Antibody Fv design against a Bacteroidota carrier domain-containing protein

Target sequence: MQHRKRIAIYRALRKLGVPRDEITLASKFNKDLHFDEKDWICLLFLVESRLNISIDDAEIHPSDSIRDFVQLIEMGSQQKSFKS

Starting Fv, with each chain numbered sequentially: VH: EVQLQQSGPELVQPGASVKISCKTSGYFPLVYQMHWVKQSHGKSLEWIGGINLVRGRVSYKQSFKDKATLTVDKSSSTAYMELNSLTSEDSAVYYCATGDGDYWGQGTLVTVSA VL: DILLTQSPAILSVSPGERVSFSCRASQSLGFDMHWFQQRINGSPRLLIEYEDELNSGIPSRFSGSGSGTDFTLTINSVESEDIADYYCQQEQTTPMTFGSGTKLEIK

Computed backbone of the complex, before any changes:
């Protein structure tokens, strides 16, 4: 059940060209994956589109890890409706 | 929308080299990873390696490390694979594909004459 | 390297039949199992990603299932346009690898 949300993040990372071996929970978007602003905006768009949600960019930052992003998405999923 | 256009078929002598091109167009978001895949006649697909089109990082399957060289020309949005020291075992169709597998080139037939 | 074994090598079915393609991995996989279709003279086409996620534009008669080492692609009601080779592919470990393929024929 919860792996669907993690898959959305990993799929987005794959579409952005992140090597599979760099996709670990500890990987940080700016430090380890070297995301620039364009990469970050694309990542958020891809995840929002696939899950049909809205991500508040104040709740997640490029200095965060994949783990932090997964936790944000998984915590928000239990009673969350998508923002309209 | 994303299109991957590969260079045409090659007929070459043993020992020669070939350089196959893969030009990207219509992409949004940008294609960041390109993979190259070999398919011998009547056989399955074999990953050769990949290149990050933005950062230039390359990775190879160990068996292709000394056979293939992956490069990119960002100004023309074109990825390249060079195969060296060709033998009949290198005769195959070669594909480029986006890192997620959504888009594939049409394939380039390489035939190494005996 | 992770070996993907597909069986059988050839499936021969009548139109409208349900057909299943088997892929077995040499070690347990997470969720990075994908399925491709390749029609004669065509390029590979992504059908299913991450075990069971239908790719955009793929007909709903296609589905994926499985876990661990055993994975299945299913066509609920085969159509003539489904004549193709089918490959499983893993991307959990480098190098990524493809299965040997299963050819679908229509009787």
């Amino acid at each position: 059940m919860q792996h669907r949300k993690r898959i959305a993040i990993y799929r987005a990372l794959r579409k952005l060209g992140v090597p599979r071996d760099e996709i670990t929970l500890a990987s940080k978007f700016n430090k380890d994956l070297h995301f620039d602003e364009k990469d970050w905006i694309c990542l958020l768009f891809l995840v929002e589109s696939r899950l049909n949600i809205s991500i508040d960019d104040a709740e997640i930052h490029p200095s965060d890890s994949i783990r932090d992003f997964v936790q944000l998405i998984e915590m928000g999923s239990q009673q969350k409706s998508f923002k309209s | 929308e994303v299109q991957l256009q590969q260079s045409g078929p090659e007929l070459v002598q043993p020992g020669a080299s070939v350089k196959i091109s893969c030009k990207t167009s219509g992409y949004f978001p940008l294609v960041y990873q390109m993979h190259w895949v070999k398919q011998s006649h009547g056989k399955s697909l074999e990953w050769i390696g990949g290149i990050n089109l933005v950062r230039g990082r390359v990775s190879y399957k160990q068996s292709f490390k000394d056979k293939a060289t992956l490069t990119v020309d960002k100004s023309s949005s074109t990825a390249y694979m060079e195969l060296n020291s060709l033998t009949s075992e290198d005769s195959a169709v070669y594909y480029c594909a986006t890192g997620d597998g959504d888009y594939w080139g049409q394939g380039t037939l390489v035939t190494v004459s005996a | 390297d992770i070996l993907l074994t597909q069986s059988p090598a050839i499936l021969s079915v009548s139109p409208g039949e349900r057909v299943s393609f088997s892929c077995r991995a040499s070690q347990s996989l997470g969720f990075d199992m994908h399925w491709f279709q390749q029609r004669i003279n065509g390029s590979p086409r992504l059908l299913i990603e991450y075990e069971d996620e239908l790719n955009s534009g793929i007909p709903s008669r296609f589905s994926g299932s499985g876990s661990g080492t055993d994975f299945t692609l299913t066509i609920n009601s085969v159509e003539s346009e489904d004549i193709a080779d089918y490959y499983c592919q893993q991307e959990q470990t480098t190098p990524m690898t493809f299965g040997s393929g299963t050819k679908l024929e229509i009787k």

All structures and outcomes here were computed, and none was measured.

1. The first trial made heavy Tyr32Asp/Asp100Thr, in CDR-H1 and CDR-H3. The starting design had no reliable pose, so neither original residue had known contacts. The predicted interaction roughly matched that of the parent sequence, which was retained. Asp32 lay against target Arg14 and Lys15, with a backbone-to-backbone hydrogen bond to Lys15, while Thr100 found no stable partner.

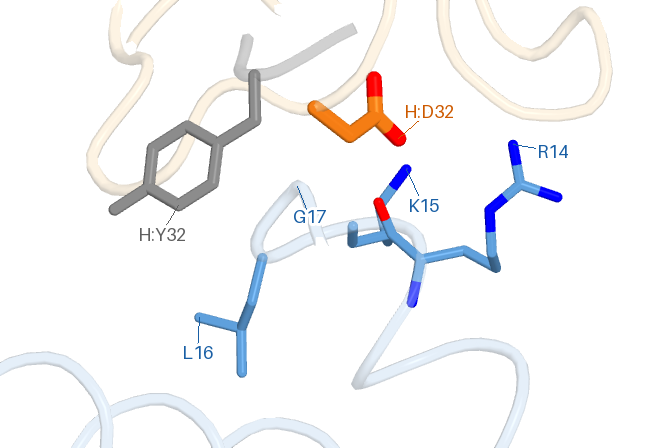
Heavy Tyr32Asp near target Arg14, Lys15, Leu16 and Gly17, with the old side chain gray and overlaid on the new pose, the new one orange and the target blue. Only one of the repeated predictions is pictured each time, with dashes for its possible hydrogen bonds; some don't hold up in repeat predictions, and the text doesn't count them.

2. Heavy Tyr32Asn/Arg55Asn put small, neutral amides in CDR-H1 and CDR-H2, again with no known contacts to compare. Modelled binding moved downward, and the pair was dropped. The pose remained uncertain, and neither substitution could be singled out.

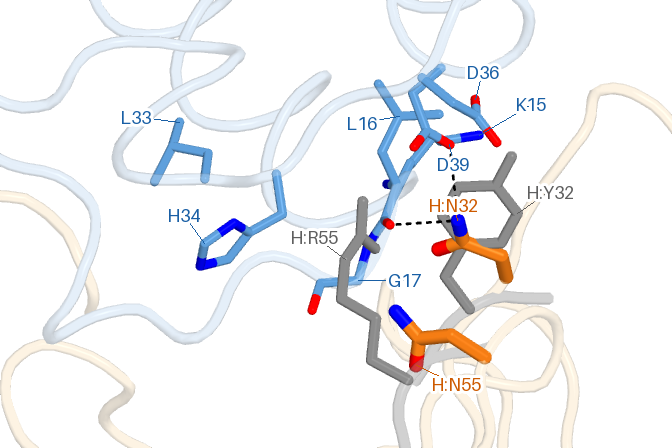
Heavy Tyr32Asn/Arg55Asn with target Lys15, Leu16, His34 and Asp39.

3. Heavy Asp102Tyr exchanged a CDR-H3 acid, its partners still unknown, for an aromatic ring. The predicted interface was worse than that of the parent sequence, so Asp102 stayed. No clear pose emerged, but losing a negative charge may have been costly against a target rich in arginine and lysine.

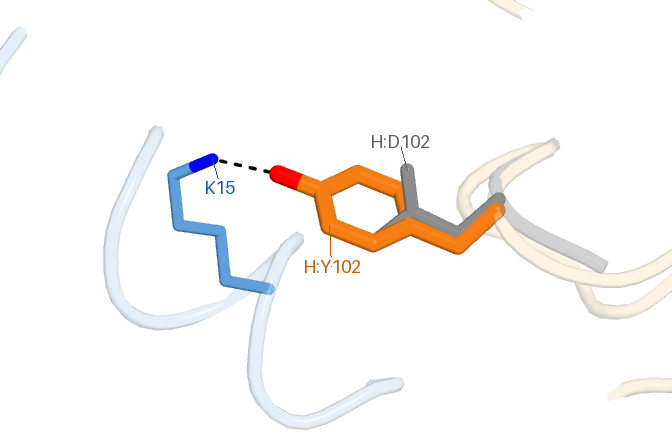
Heavy Asp102Tyr beside target Lys15.

4. Heavy Arg55Gly removed a CDR-H2 side chain whose contacts were likewise undefined. The consequence for complex formation was a predicted loss, and it was discarded. The pose stayed unresolved; the missing positive charge or a more flexible loop could have been responsible.

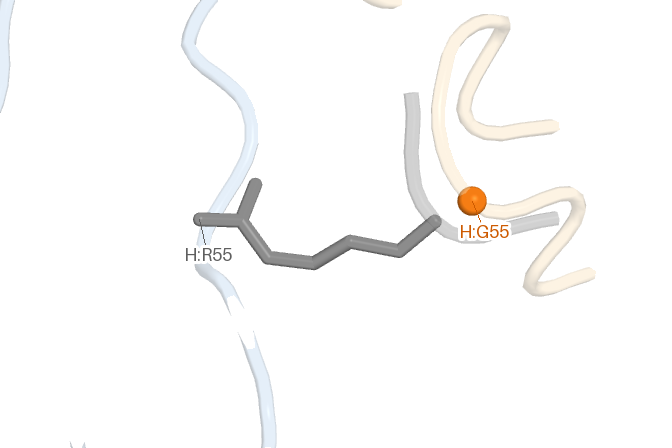
Heavy Arg55Gly, with no target residue near enough to draw.

5. Heavy Asn52Gln lengthened a CDR-H2 amide with no established partner. It had essentially no net effect on computed binding and was not adopted. Gln52 rested on target loop residue Gly17 and hydrogen-bonded to its backbone, apparently without adding much.

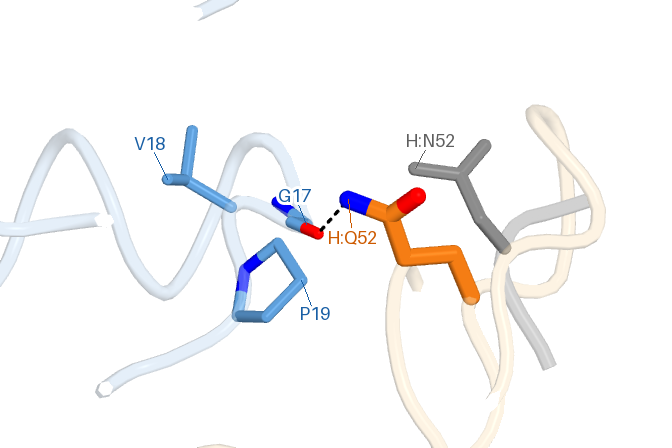
Heavy Asn52Gln with target Gly17, Val18 and Pro19.

6. Light Glu91Leu replaced a CDR-L3 acid of unknown contacts with a hydrophobic residue. The predicted interaction was stronger, and this variant became the parent sequence. Leu91 only grazed target Arg14, too little to explain the gain. Possibly the glutamate had been awkward to bury, even near a basic surface.

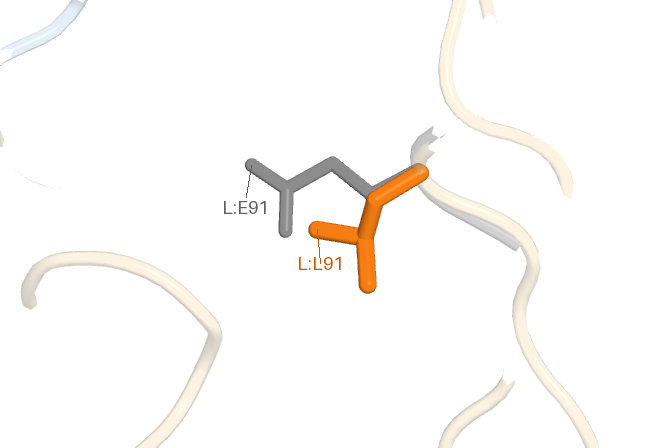
Light Glu91Leu, with no target residue in drawing range.

7. Heavy Tyr32Pro altered a CDR-H1 residue that now packed against target Leu16 and Cys42 and hydrogen-bonded to Asp39. Modelled binding fell sharply, and the parent sequence stood. The variant had no dependable pose. Proline probably could not cover this hydrophobic patch as tyrosine did, and it may also have distorted the loop.

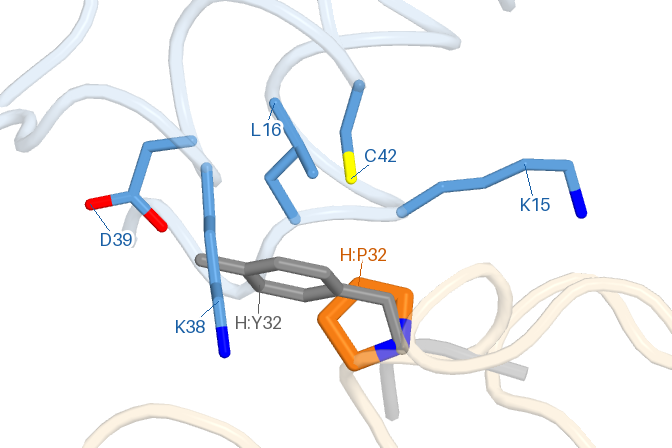
Heavy Tyr32Pro with target Lys15, Leu16, Asp39 and Cys42.

8. Light Glu49Trp changed a framework residue that formed salt bridges with target Arg11 and Arg50 and packed against the latter. The predicted interface was far worse, and Glu49 was kept. The pose became uncertain, plausibly because a bulky, neutral indole could neither fit between the arginines nor balance their charge.

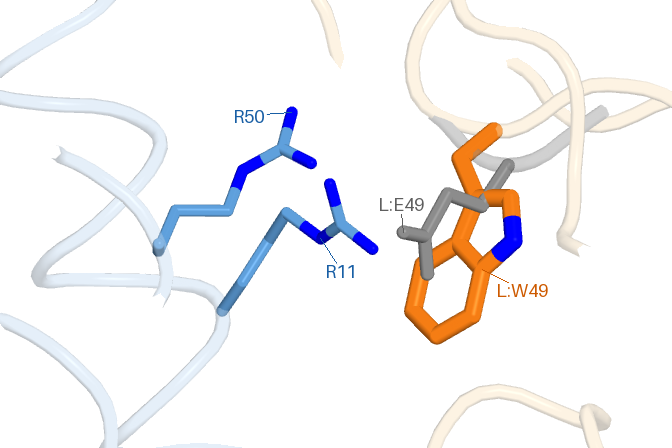
Light Glu49Trp with target Arg11 and Arg50.

9. Heavy Gly99Gln was combined with light Tyr50Leu. Gly99, in CDR-H3, had no persistent contact, whereas Tyr50, in CDR-L2, lay across target Ile7, Tyr10 and Arg11. The result was a large predicted loss, and both were dropped. No reliable pose remained. Losing the ring's broad contact with the helix was a plausible cause, although Gln99 could have contributed.

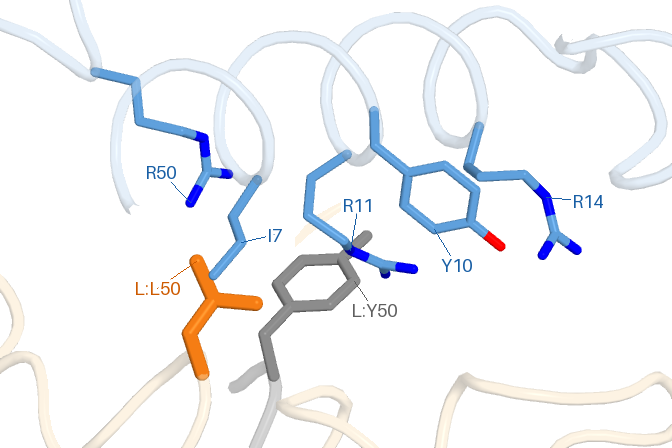
Light Tyr50Leu with target Ile7, Tyr10, Arg11, Arg14 and Arg50.

10. Heavy Tyr32His/Asp100Asn changed the tyrosine touching target Leu16, Cys42 and Asp39, along with an aspartate paired with target Lys15. Computed binding was severely impaired, and the pair was rejected. The pose was again undefined. The smaller, more polar ring, the lost charge or both may have been responsible.

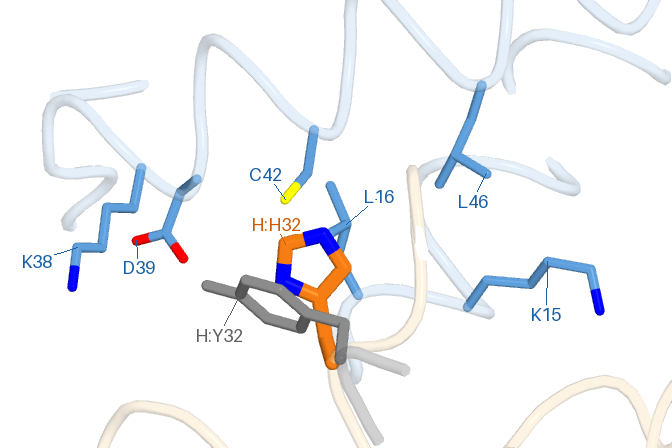
Heavy Tyr32His with target Leu16, Asp39, Cys42 and Leu46.

11. Heavy Arg55Lys was paired with light Gln92Tyr. Arg55 had formed a salt bridge with target Asp39 and a hydrogen bond to the target His34 backbone; Gln92, in CDR-L3, had leaned on target Arg20. The variant was predicted to bind more strongly and became the parent sequence. Lys55 kept only the salt bridge. Tyr92 still packed on Arg20 and added a hydrogen bond to it through its own backbone, while heavy Gln33 gained contact with target Gly17. A better fit around Arg20 may have helped, but neither substitution was tested alone.

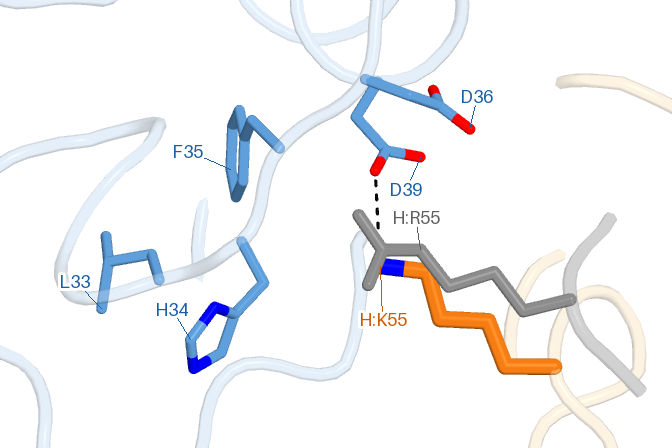
Heavy Arg55Lys with target His34, Asp36 and Asp39.

12. Light Glu53Val removed a CDR-L2 acid that formed salt bridges with target Arg4 and Arg50. Modelled binding moved upward, and the substitution was carried forward. Val53 merely brushed target Ile7 and Arg50, so its contacts did not account for the gain. With light Glu49 and Asp52 close by, another acid may have been redundant or repelled by its neighbours.

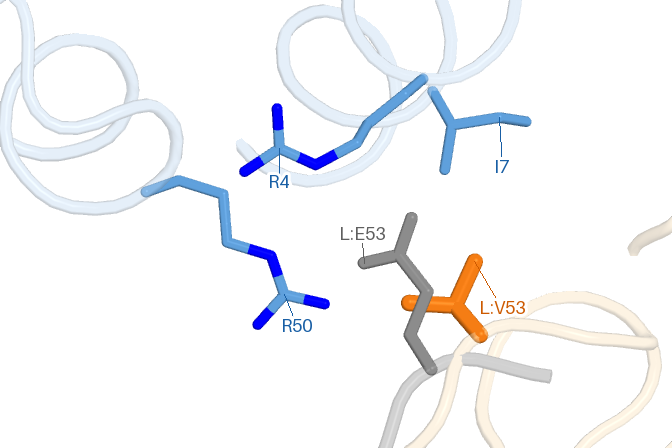
Light Glu53Val with target Arg4, Ile7 and Arg50.

13. Heavy Asn52Leu accompanied light Met96Tyr. Asn52 had made only glancing contact with target Leu16, and Met96, in CDR-L3, had no regular partner. The predicted interface was better, and both entered the parent sequence. Leu52 lightly touched target Leu16 and Gly17, and Tyr96 hydrogen-bonded to target Arg14. Heavy Gln33 traded its Gly17 contact for a hydrogen bond to the Arg14 backbone. Fuller engagement of Arg14 was a likely reason, though the two substitutions were not separated.

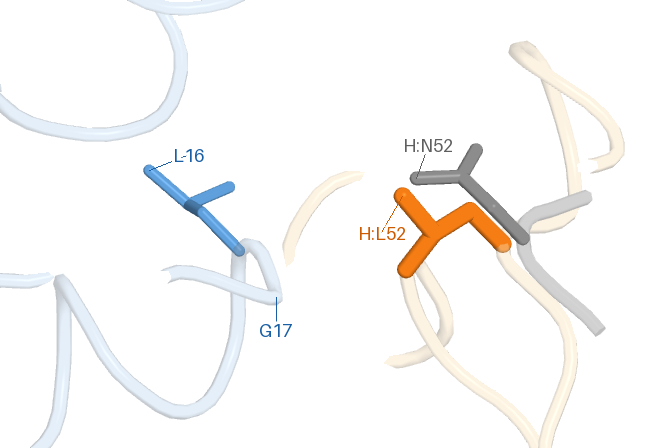
Heavy Asn52Leu with target Leu16 and Gly17.

14. Heavy Leu30Ile/Gly99Asp/Asp100Phe changed CDR-H1 and CDR-H3. Leu30 had touched target Phe45 and hydrogen-bonded through its backbone to target Lys15. Gly99 had no lasting contact, and Asp100 had packed on Lys15 and formed salt bridges with it and target Arg11. The consequence was a predicted gain, and all three were kept. Ile30 retained the backbone bond but not the Phe45 contact. Asp99 took over the packing and salt bridge with Lys15, and Phe100 lay against target Arg14.

Elsewhere in the heavy chain, Tyr32 gained contact with target Lys15 and Leu46, and Gln33 bonded to the Lys15 backbone. Tyr27 lost target Phe45, and Pro29 lost target Cys42 and Leu46. Shifting the acid by one position may have made room for a ring while keeping Lys15 paired, but individual contributions were unresolved.

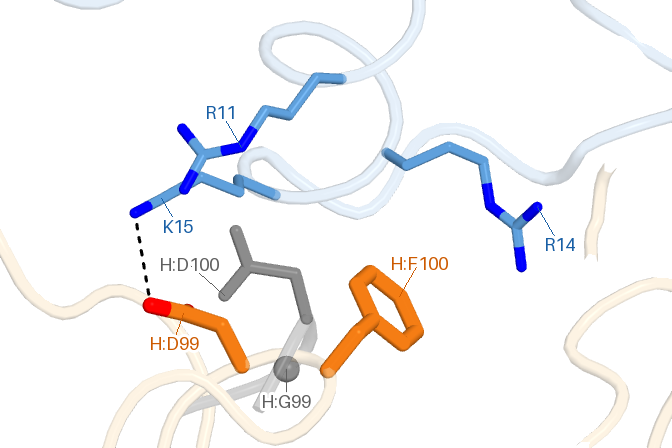
Heavy Gly99Asp/Asp100Phe with target Arg11, Arg14 and Lys15.

15. Light Phe31Trp/Glu49Asp enlarged a CDR-L1 ring that packed on target Ile7 and Tyr10, and shortened the acid paired with target Arg11 and Arg50. Computed binding was impaired, and the parent sequence was retained. Trp31 additionally reached target His3 and Arg6, and Asp49 kept both salt bridges. Heavy Phe100 gained contact with target Arg11 and Lys15, while heavy Pro29 lost target Phe45 and light Val53 lost target Arg4. These contacts did not clearly explain the decline; either substitution may have shifted the fit.

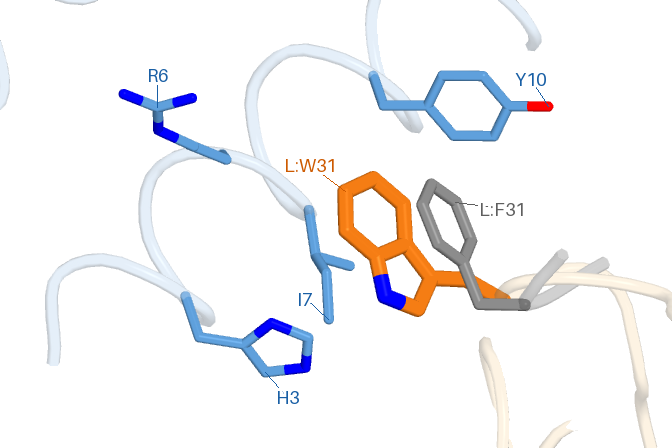
Light Phe31Trp with target His3, Arg6, Ile7 and Tyr10.

The best design came from trial 14, with a confident modelled interface and predicted binding far better than at the start. It carried heavy Leu30Ile/Asn52Leu/Arg55Lys/Gly99Asp/Asp100Phe and light Glu53Val/Glu91Leu/Gln92Tyr/Met96Tyr.

Final Fv: VH: EVQLQQSGPELVQPGASVKISCKTSGYFPIVYQMHWVKQSHGKSLEWIGGILLVKGRVSYKQSFKDKATLTVDKSSSTAYMELNSLTSEDSAVYYCATDFGDYWGQGTLVTVSA VL: DILLTQSPAILSVSPGERVSFSCRASQSLGFDMHWFQQRINGSPRLLIEYEDVLNSGIPSRFSGSGSGTDFTLTINSVESEDIADYYCQQLYTTPYTFGSGTKLEIK

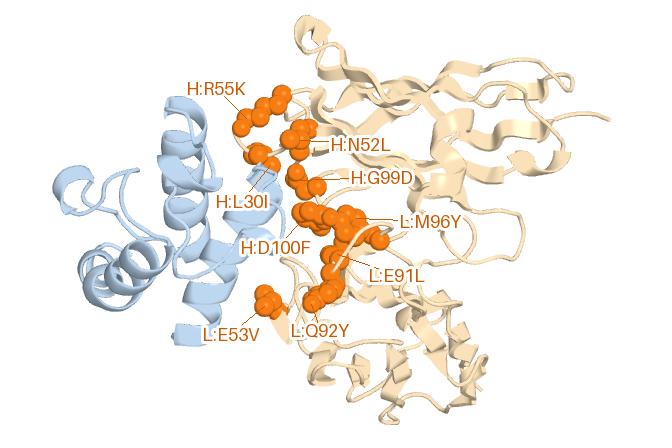
The final complex, with the target pale blue, the binder pale orange and side chains differing from the start as orange spheres.

The predictions favored well-placed acids along the target's basic N-terminal helix: light Asp52 at Arg4, light Glu49 at Arg11 and Arg50, light Asp32 at Arg14, heavy Asp99 at Lys15, and heavy Asp102 at Arg11 and Lys15. Heavy position 55 appeared to need a positive charge facing target Asp39.

The favored design also set aromatic rings against the target: heavy Tyr32 on Leu16, Cys42 and Leu46, light Phe31 and Tyr50 on Ile7 and Tyr10, heavy Phe100 on Arg14, and light Tyr92 on Arg20. Light Tyr96 hydrogen-bonded to target Arg14, and heavy Gln33 to the backbone of Arg14 and Lys15. Several of these residues were never tested alone.

The predictions argued against proline at heavy 32, glycine at heavy 55, tyrosine at heavy 102 and tryptophan at light 49, and less directly against smaller residues at heavy 32 and light 50. They also did not reward every acid on this basic surface: at light 53 and 91, aliphatic side chains were favored over glutamate.